The target is bacterial ribosome-binding factor A.

Target sequence: MPRDFNRAERVGRQLQKELADLIRNQLKDPRLGMVTVQAVRLSRDLSHAKVYVTLFDAAERKQQLGLLKDAAPFLRREIGHRMRLRITPVLEFVYDESIEQGAHLSELIERALRQ

Starting binder: QPFDYARFFRWARRRVRRLLRTASPERRRRLREALENYRRVARDRFYTEERAEAYEEFEEALEEFIR

This is the structural model for those sequences.
């Protein structure tokens, strides 16, 4: 098992925890609803992190992601301080599509059975 | 709230079994393999190309039963 893969996974798990806390407690924008950090995928060189989130207000998804994107430089800076990283990853927020994918597959299965 | 994969796959397996009863051997193999491949990687919290490909293959295999 490659050492770089294990390190990225471990740092990614800690990053998920720290980002969840920062988003909950440090972002004070009243337009930002509840955000759940589902997973963090950190690149092997630790330079880039995909942060998978879910947002309760689907009608406001574009605005909510925009608010998170605007906050990314602040969140990145705070992460660097909290985790004492030599290289602080660039943060990319990605909507977690699992619920929508599951609903789509369920619909296809039901349609297939009606044939 | 996180997606409940265990509940989804329990539900999906029962229904896919019904589709497989009337499927051609080729469609049966494809759909069975696609479901199992997706089940294996669907929970991967470190989203991968393998997960994306498995989702697409499952979607495509199901679509063959629709028109």
């Amino acid at each position: 098992m490659p050492r770089d893969f294990n390190r990225a996974e471990r740092v990614g798990r800690q990053l998920q925890k720290e980002l969840a806390d920062l988003i909950r407690n440090q972002l004070k924008d009243p337009r930002l609803g509840m955000v759940t950090v589902q997973a963090v995928r950190l690149s092997r060189d630790l330079s880039h992190a995909k942060v998978y989130v879910t947002l309760f207000d689907a009608a406001e998804r574009k605005q909510q992601l925009g608010l998170l994107k605007d906050a990314a430089p602040f969140l990145r800076r705070e992460i660097g301080h909290r985790m004492r990283l030599r290289i602080t990853p660039v943060l990319e927020f990605v909507y977690d599509e699992s619920i929508e994918q599951g609903a789509h597959l369920s619909e296809l299965i039901e349609r297939a059975l009606r044939q | 709230q996180p997606f409940d994969y265990a509940r989804f796959f329990r539900w999906a397996r029962r229904r896919v079994r019904r589709l497989l009863r009337t499927a051609s051997p080729e469609r049966r193999r494809r759909l069975r393999e696609a479901l199992e491949n997706y089940r294996r990687v669907a929970r991967d919290r470190f989203y991968t190309e393998e997960r994306a490909e498995a989702y697409e293959e499952f979607e495509e295999a199901l679509e063959e039963f629709i028109r």

Every structure and binding outcome described here came from computation, and none from experiment.

The model said that the first swap, R45E, left the interface with the target about as strong as before. R45, in a binder loop, had no steady contact with the target, and the glutamate only grazed the target's R41 and Y52. Reversing the charge of a side chain so little engaged apparently mattered little, and the starting binder remained the best design so far.

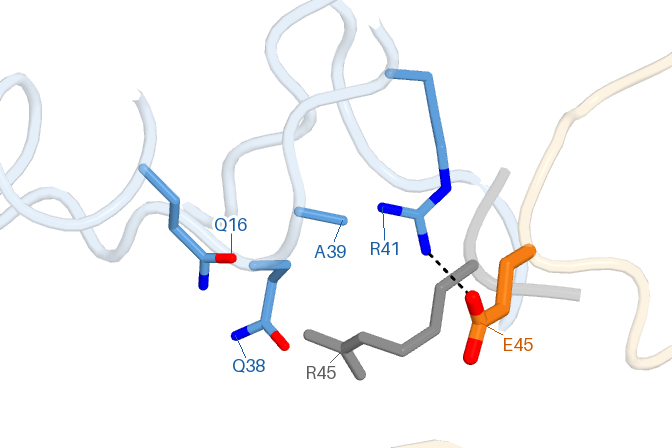
R45E near the target's Q16, Q38, A39 and R41, with the old side chain gray, the new one orange and target residues blue. Only one of the repeated predictions is pictured each time, with dashes for its possible hydrogen bonds; a bond that most other predictions lack is treated as absent in the text.

With E59W, the model suggested lower affinity than before. E59, in the binder's third helix, had hydrogen-bonded to the target's H104 and packed against H104 and L108. Tryptophan kept the packing but lost the hydrogen bond, and the binder's F65 came away from the target's A112. New contacts formed with the target's Q101 and G102, but a bulky ring seemed a poor substitute for a polar partner to the histidine. E59 stayed.

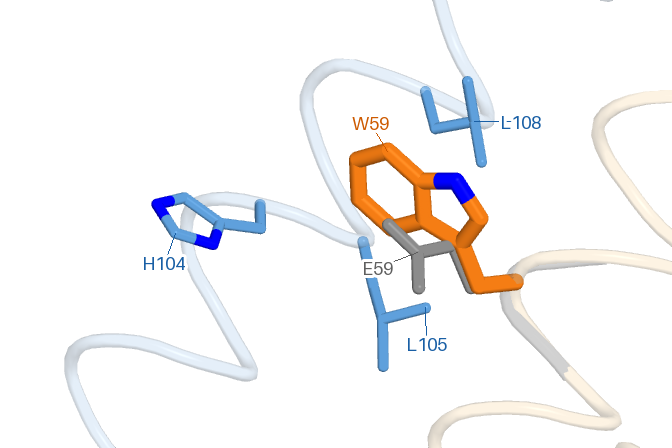
E59W beside the target's H104, L105 and L108.

For F46Y, the predicted binding outlook was neutral. The phenylalanine, in the same binder loop as R45, only brushed the target's R41, and tyrosine was just as loosely in touch with the target's Y52. The added hydroxyl found no evident partner, and the swap was not kept.

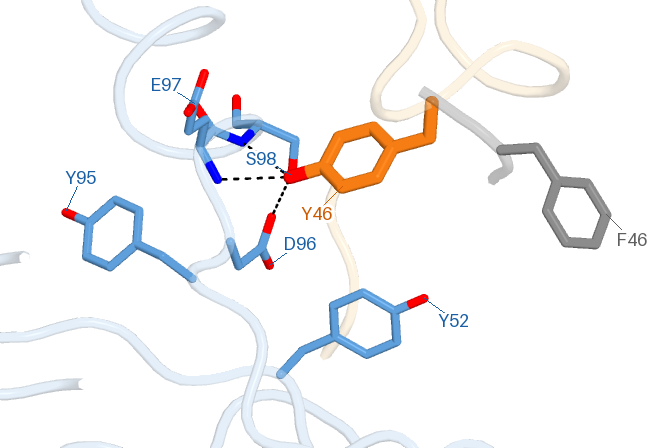
F46Y near the target's Y52, Y95, D96, E97 and S98.

The model's call for L19K was that binding went down. L19, in the binder's first helix, had rested against the target's A112 and L113. Lysine made no steady contact, and the binder adopted a different pose. Those two target side chains are nonpolar and offer nothing to a charged amine, which probably explained why leucine suited the spot better. L19 was retained.

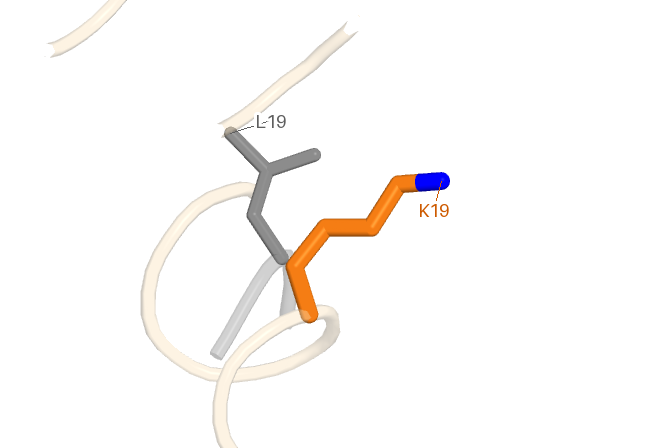
L19K, with no target residue close enough to be drawn.

According to the model, Y47H left the strength of the interface essentially intact. Y47, in the binder loop, had packed against the target's Y52 and made a hydrogen bond through its own backbone to the target's R41. Histidine held no steady contact at all. Losing both at no clear cost suggested that this loop contributed little in the starting pose. The swap was set aside.

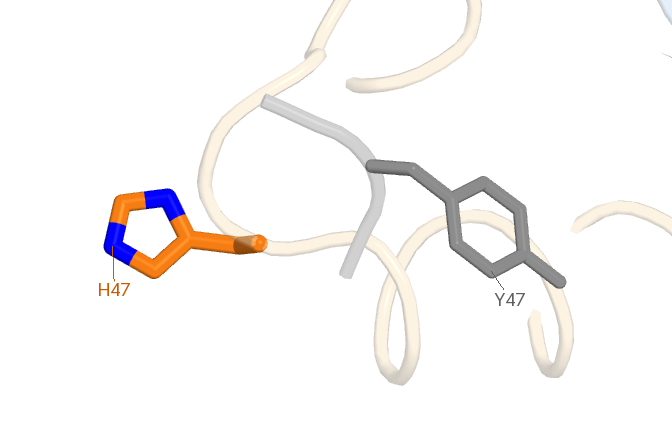
Y47H, with no target residue within drawing range.

F46L left the modelled affinity about where it was. Where phenylalanine had brushed the target's R41, leucine brushed the target's Y52. With neither side chain well seated, exchanging an aromatic ring for a branched aliphatic group had little to disturb. The starting binder was still the best design so far.

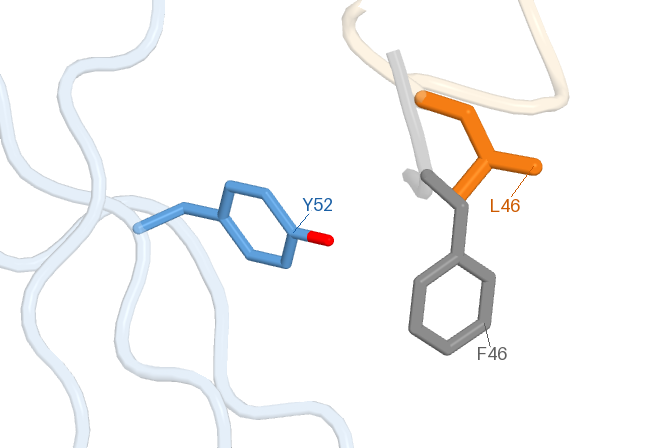
F46L beside the target's Y52.

The computed outlook for Y5Q was positive. Y5, in the binder's first helix, had hydrogen-bonded to the target's S98, which the glutamine hardly reached, so the local contact did not explain the gain. Nearby, however, the binder's P2 settled against the target's Q38, the backbone of its F3 hydrogen-bonded to that same residue, and its F8 met the target's G102. Some packing on the target's G102, I109 and E110 was lost from the binder's F3, R15 and W11, respectively. Removing the large ring may have let the binder sit differently, bringing its N-terminus to the target's strands. Y5Q was carried forward.

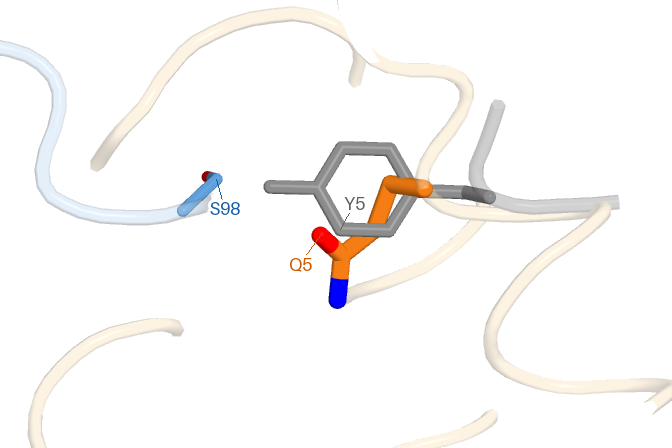
Y5Q next to the target's S98.

For R45Q, the predicted direction of binding was down. In the design carrying Y5Q, R45 had acquired a role: it formed a salt bridge with the target's E9, hydrogen-bonded to Q16 and lay against R13, despite their like charges. Glutamine kept none of this, and the binder's P2 and F3 also let go of the target's Q38. Arginine's reach and charge appeared to matter in this pose, although they had been dispensable in the starting one. R45 stayed.

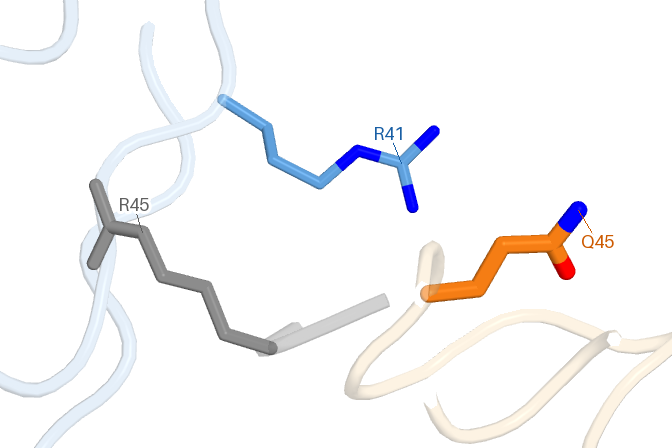
R45Q near the target's R41.

The model said that F46M weakened the interface. The binder's F46 was by now also well seated, against A39, V40, R41 and Y52 on the target's strands. Methionine shifted to the target's K50 and Y52, and the neighboring binder residue R45 lost its salt bridge to the target's E9. A flat, rigid ring probably held the loop on this surface better than a flexible chain could. The swap was dropped.

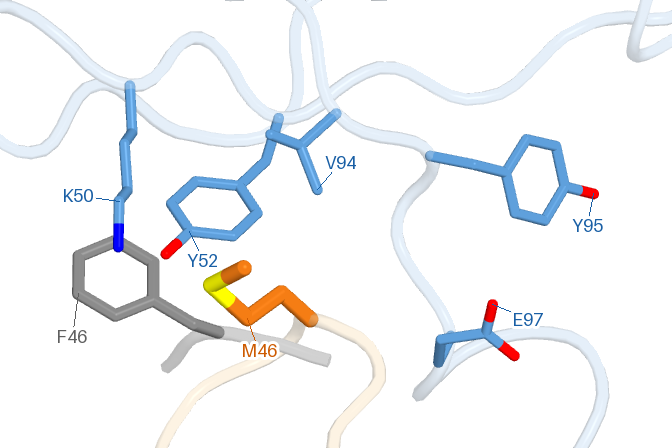
F46M among the target's K50, Y52, V94, Y95 and E97.

The model suggested that F58Y left affinity far lower than before. Both rings packed against the target's L105 from the binder's third helix, so that contact alone did not account for the loss. Elsewhere, the binder's N-terminus released the target's Q38, and its R45 no longer paired with the target's E9. One plausible reading was that a hydroxyl fitted poorly in this nonpolar setting and shifted the binder enough to break distant contacts. F58 was kept.

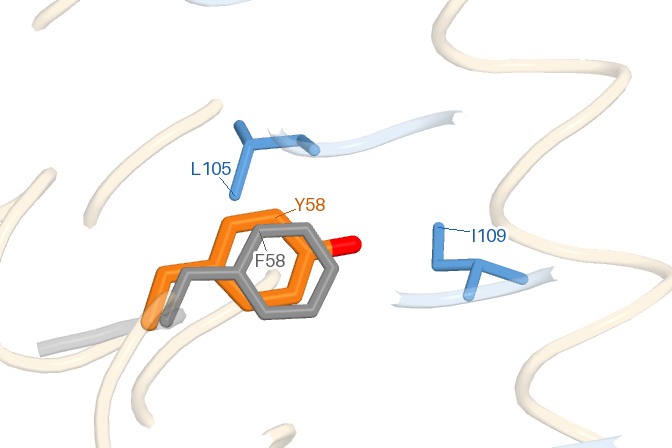
F58Y with the target's L105 and I109.

The binding outlook for P2R was predicted to be positive. Proline, in the binder's N-terminal loop, had simply leaned on the target's Q38, whereas arginine hydrogen-bonded to that residue's backbone. The binder's own backbone bond to Q38 moved from F3 to Q1, and its F3 and W11 regained their packing on the target's G102 and E110. These changes came at the cost of the binder's R15 salt bridge to the target's E110 and its R45 hydrogen bond to the target's Q16. A long hydrogen-bond donor likely anchored the terminus better than proline, which cannot donate. Y5Q/P2R became the best design so far.

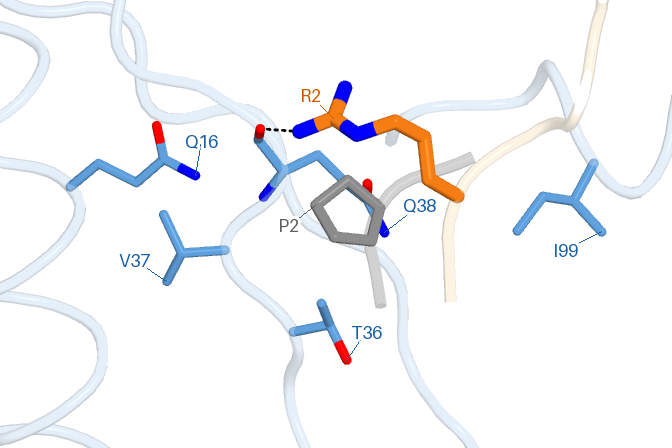
P2R near the target's Q16, T36, V37, Q38 and I99.

The computed call for E59P was that binding fell sharply. Proline packed against the target's H104, L105 and L108, but like tryptophan it gave up the hydrogen bond to H104. The binder's Y38 also left the target's L105, and its W11 left the target's E110. Proline lacks the backbone NH that a helix needs, so strain in the third helix may have compounded the missing bond. The swap was rejected.

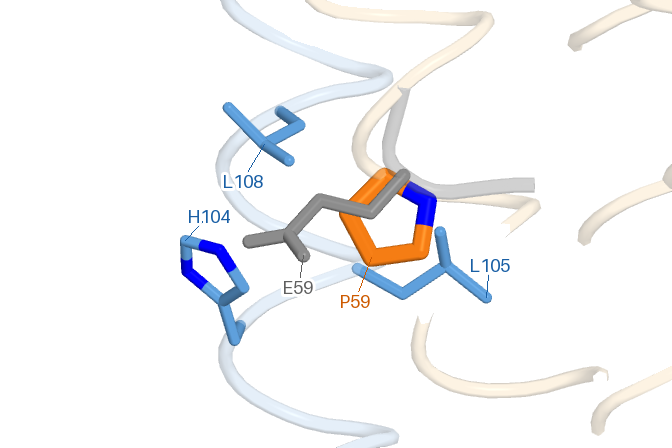
E59P against the target's H104, L105 and L108.

In the model, Y47F greatly weakened the interface. In the best design so far, the binder's Y47 packed against the target's Y52, D96, E97 and Q101 and hydrogen-bonded to Q101. Phenylalanine retained only the packing on E97, and a new salt bridge from the binder's D44 to the target's R41 did not compensate. Since the two side chains differ only by a hydroxyl, that group probably fixed the ring in this polar site. Histidine had been tolerated earlier, but in a pose where Y47 lacked this bond. Y47 stayed.

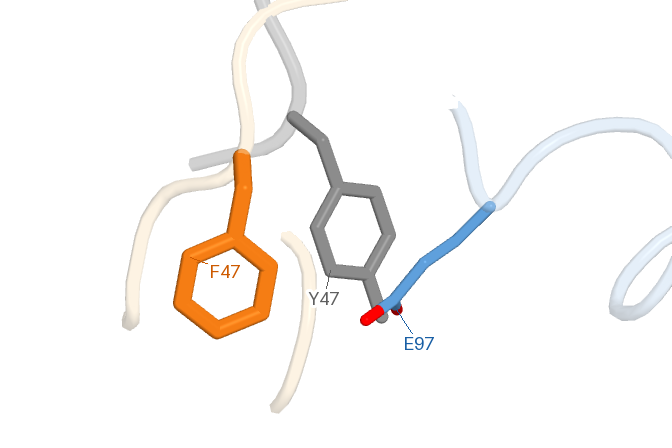
Y47F beside the target's E97.

E63D left the predicted affinity much lower than before. E63, in the binder's third helix, had packed against the target's L108, which the shorter aspartate scarcely touched. The binder's F46 also came off the target's A39 and V40, while its R45 formed a salt bridge with the target's D96. The charge was unchanged, so the loss more likely reflected glutamate's extra methylene and its greater preference for helices. The swap was not adopted.

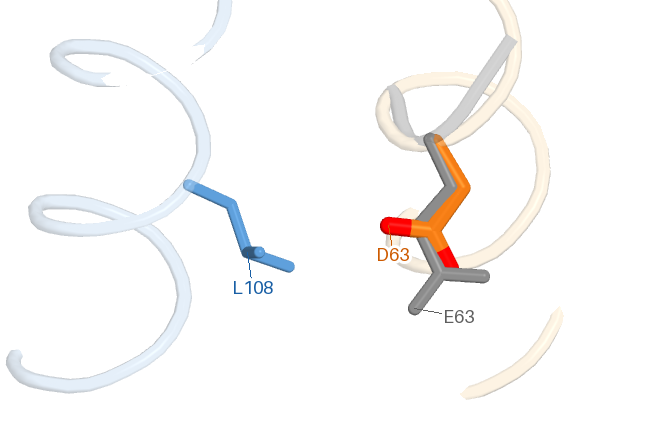
E63D next to the target's L108.

For F58E, the modelled outlook was strongly negative. Phenylalanine had covered the target's L105, but with glutamate no pose could be predicted with confidence, leaving no new contacts to interpret. Placing a carboxylate against leucine would be expected to be costly. Together with the tyrosine result, this suggested that the position needed a wholly nonpolar side chain, and F58 remained.

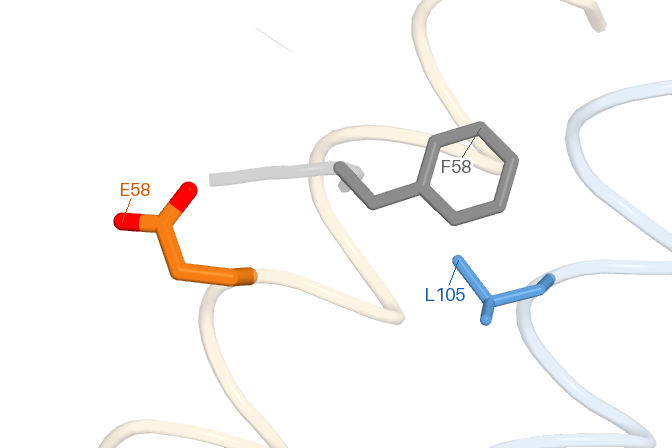
F58E laid onto the earlier design's pose, beside the target's L105.

The model's verdict on L19V was that binding dropped steeply. Leucine had packed against the target's A112 and L113, and the valine variant yielded no trustworthy pose. Valine is nonpolar too, but it is shorter and, being branched close to the backbone, less at home in a helix. With lysine also having fared worse, the site seemed to need both leucine's shape and its hydrophobicity. L19 stayed.

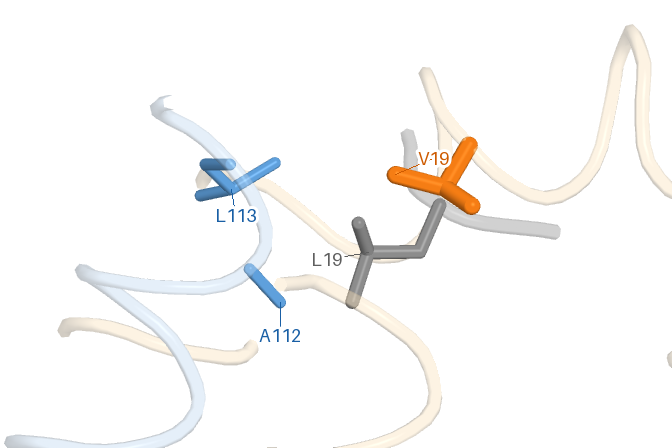
L19V laid onto the earlier design's pose, near the target's A112 and L113.

The model said that F46Y, this time made in the Y5Q/P2R design, left the interface about as strong as it was. Tyrosine packed against the target's A39, V40, R41 and Y52, just as phenylalanine had. Unlike methionine, it preserved the ring, which supported the idea that aromatic shape mattered once this loop was seated. The hydroxyl brought no clear advantage, so F46 was retained.

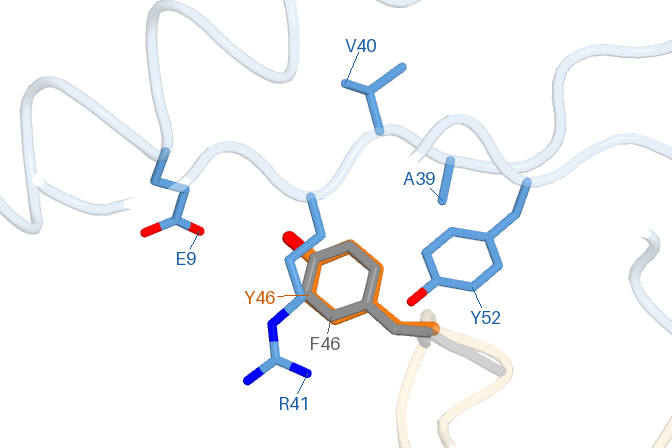
F46Y among the target's E9, A39, V40, R41 and Y52.

With R2E, the model put affinity lower than before. The binder's R2 had hydrogen-bonded to the backbone of the target's Q38, and glutamate made no steady contact. A carboxylate cannot donate a hydrogen bond to a backbone carbonyl, which fitted the inference that this position benefited from a donor. R2 was kept.

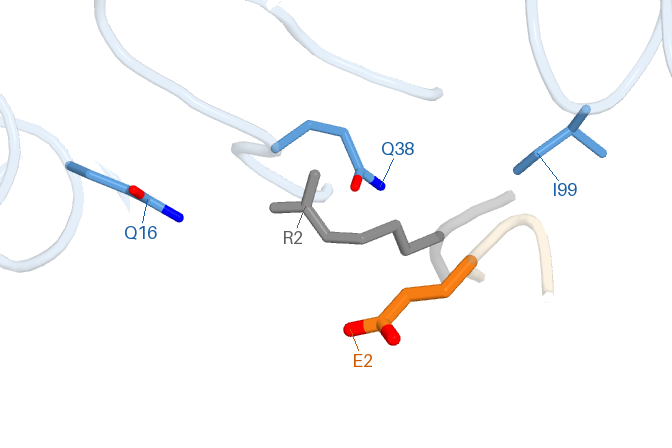
R2E near the target's Q16, Q38 and I99.

The predicted outlook for R45N was markedly negative. The binder's R45 had formed a salt bridge with the target's E9 and packed against R13, while the short, neutral asparagine held on to nothing. The binder's F46 also lost the target's A39 and V40, and its Q1 lost the backbone bond to the target's Q38. As with glutamine, removing the arginine appeared to loosen both the loop and the N-terminus. The swap was discarded.

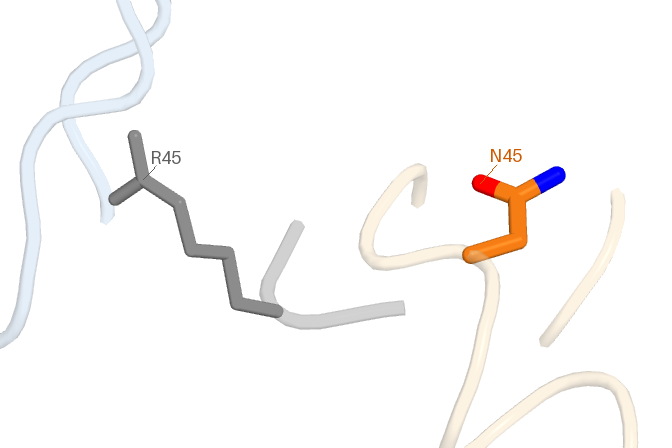
R45N, with no target residue near enough to be shown.

The best design overall carried P2R/Y5Q. It was predicted to bind far better than the starting binder, and its interface was modelled with confidence.

Final binder: QRFDQARFFRWARRRVRRLLRTASPERRRRLREALENYRRVARDRFYTEERAEAYEEFEEALEEFIR

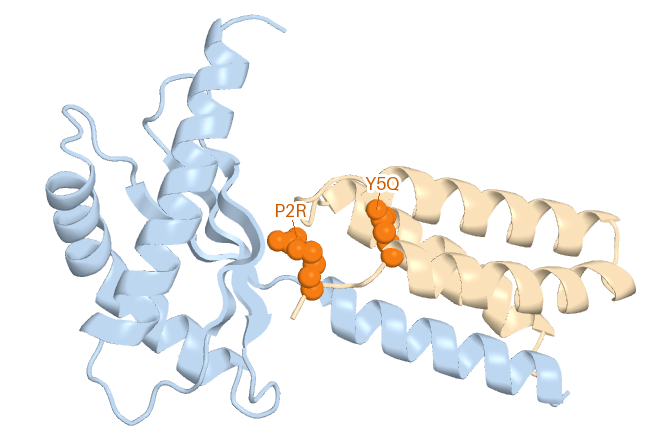
The whole final complex, with the target pale blue, the binder pale orange and the side chains changed by P2R/Y5Q as orange spheres.

The predictions favored a binder that covered the nonpolar face of the target's C-terminal helix with closely fitting side chains. They preferred phenylalanine at binder position 58 for the target's L105, and leucine at 19 for the target's A112 and L113. Glutamate was favored at 59, where it hydrogen-bonded to the target's H104, and at 63, where it was long enough to reach the target's L108. The binder's F3, F8, W11, Y55, L62 and I66 also packed along this helix, but they were never swapped, so their individual importance remained untested.

The predictions also favored a hold on the target's strands and the residues around them. That meant arginine at binder position 2 for the backbone of the target's Q38, arginine at 45 for the target's E9, phenylalanine or tyrosine at 46 for the target's A39, V40, R41 and Y52, and tyrosine at 47 for the target's Q101. Glutamine was preferred to tyrosine at 5, apparently for the pose it allowed. Positions 45 to 47 tolerated the swaps tried in the starting binder and proved sensitive only after Y5Q, so a neutral result in one pose was a weak guide to another.

The changes to avoid, on these predictions, were added polarity at 58, a charged or shorter side chain at 19, tryptophan or proline at 59, aspartate at 63 and glutamate at 2. Once the loop was seated, they also included losing the arginine at 45, the ring at 46 or the hydroxyl at 47.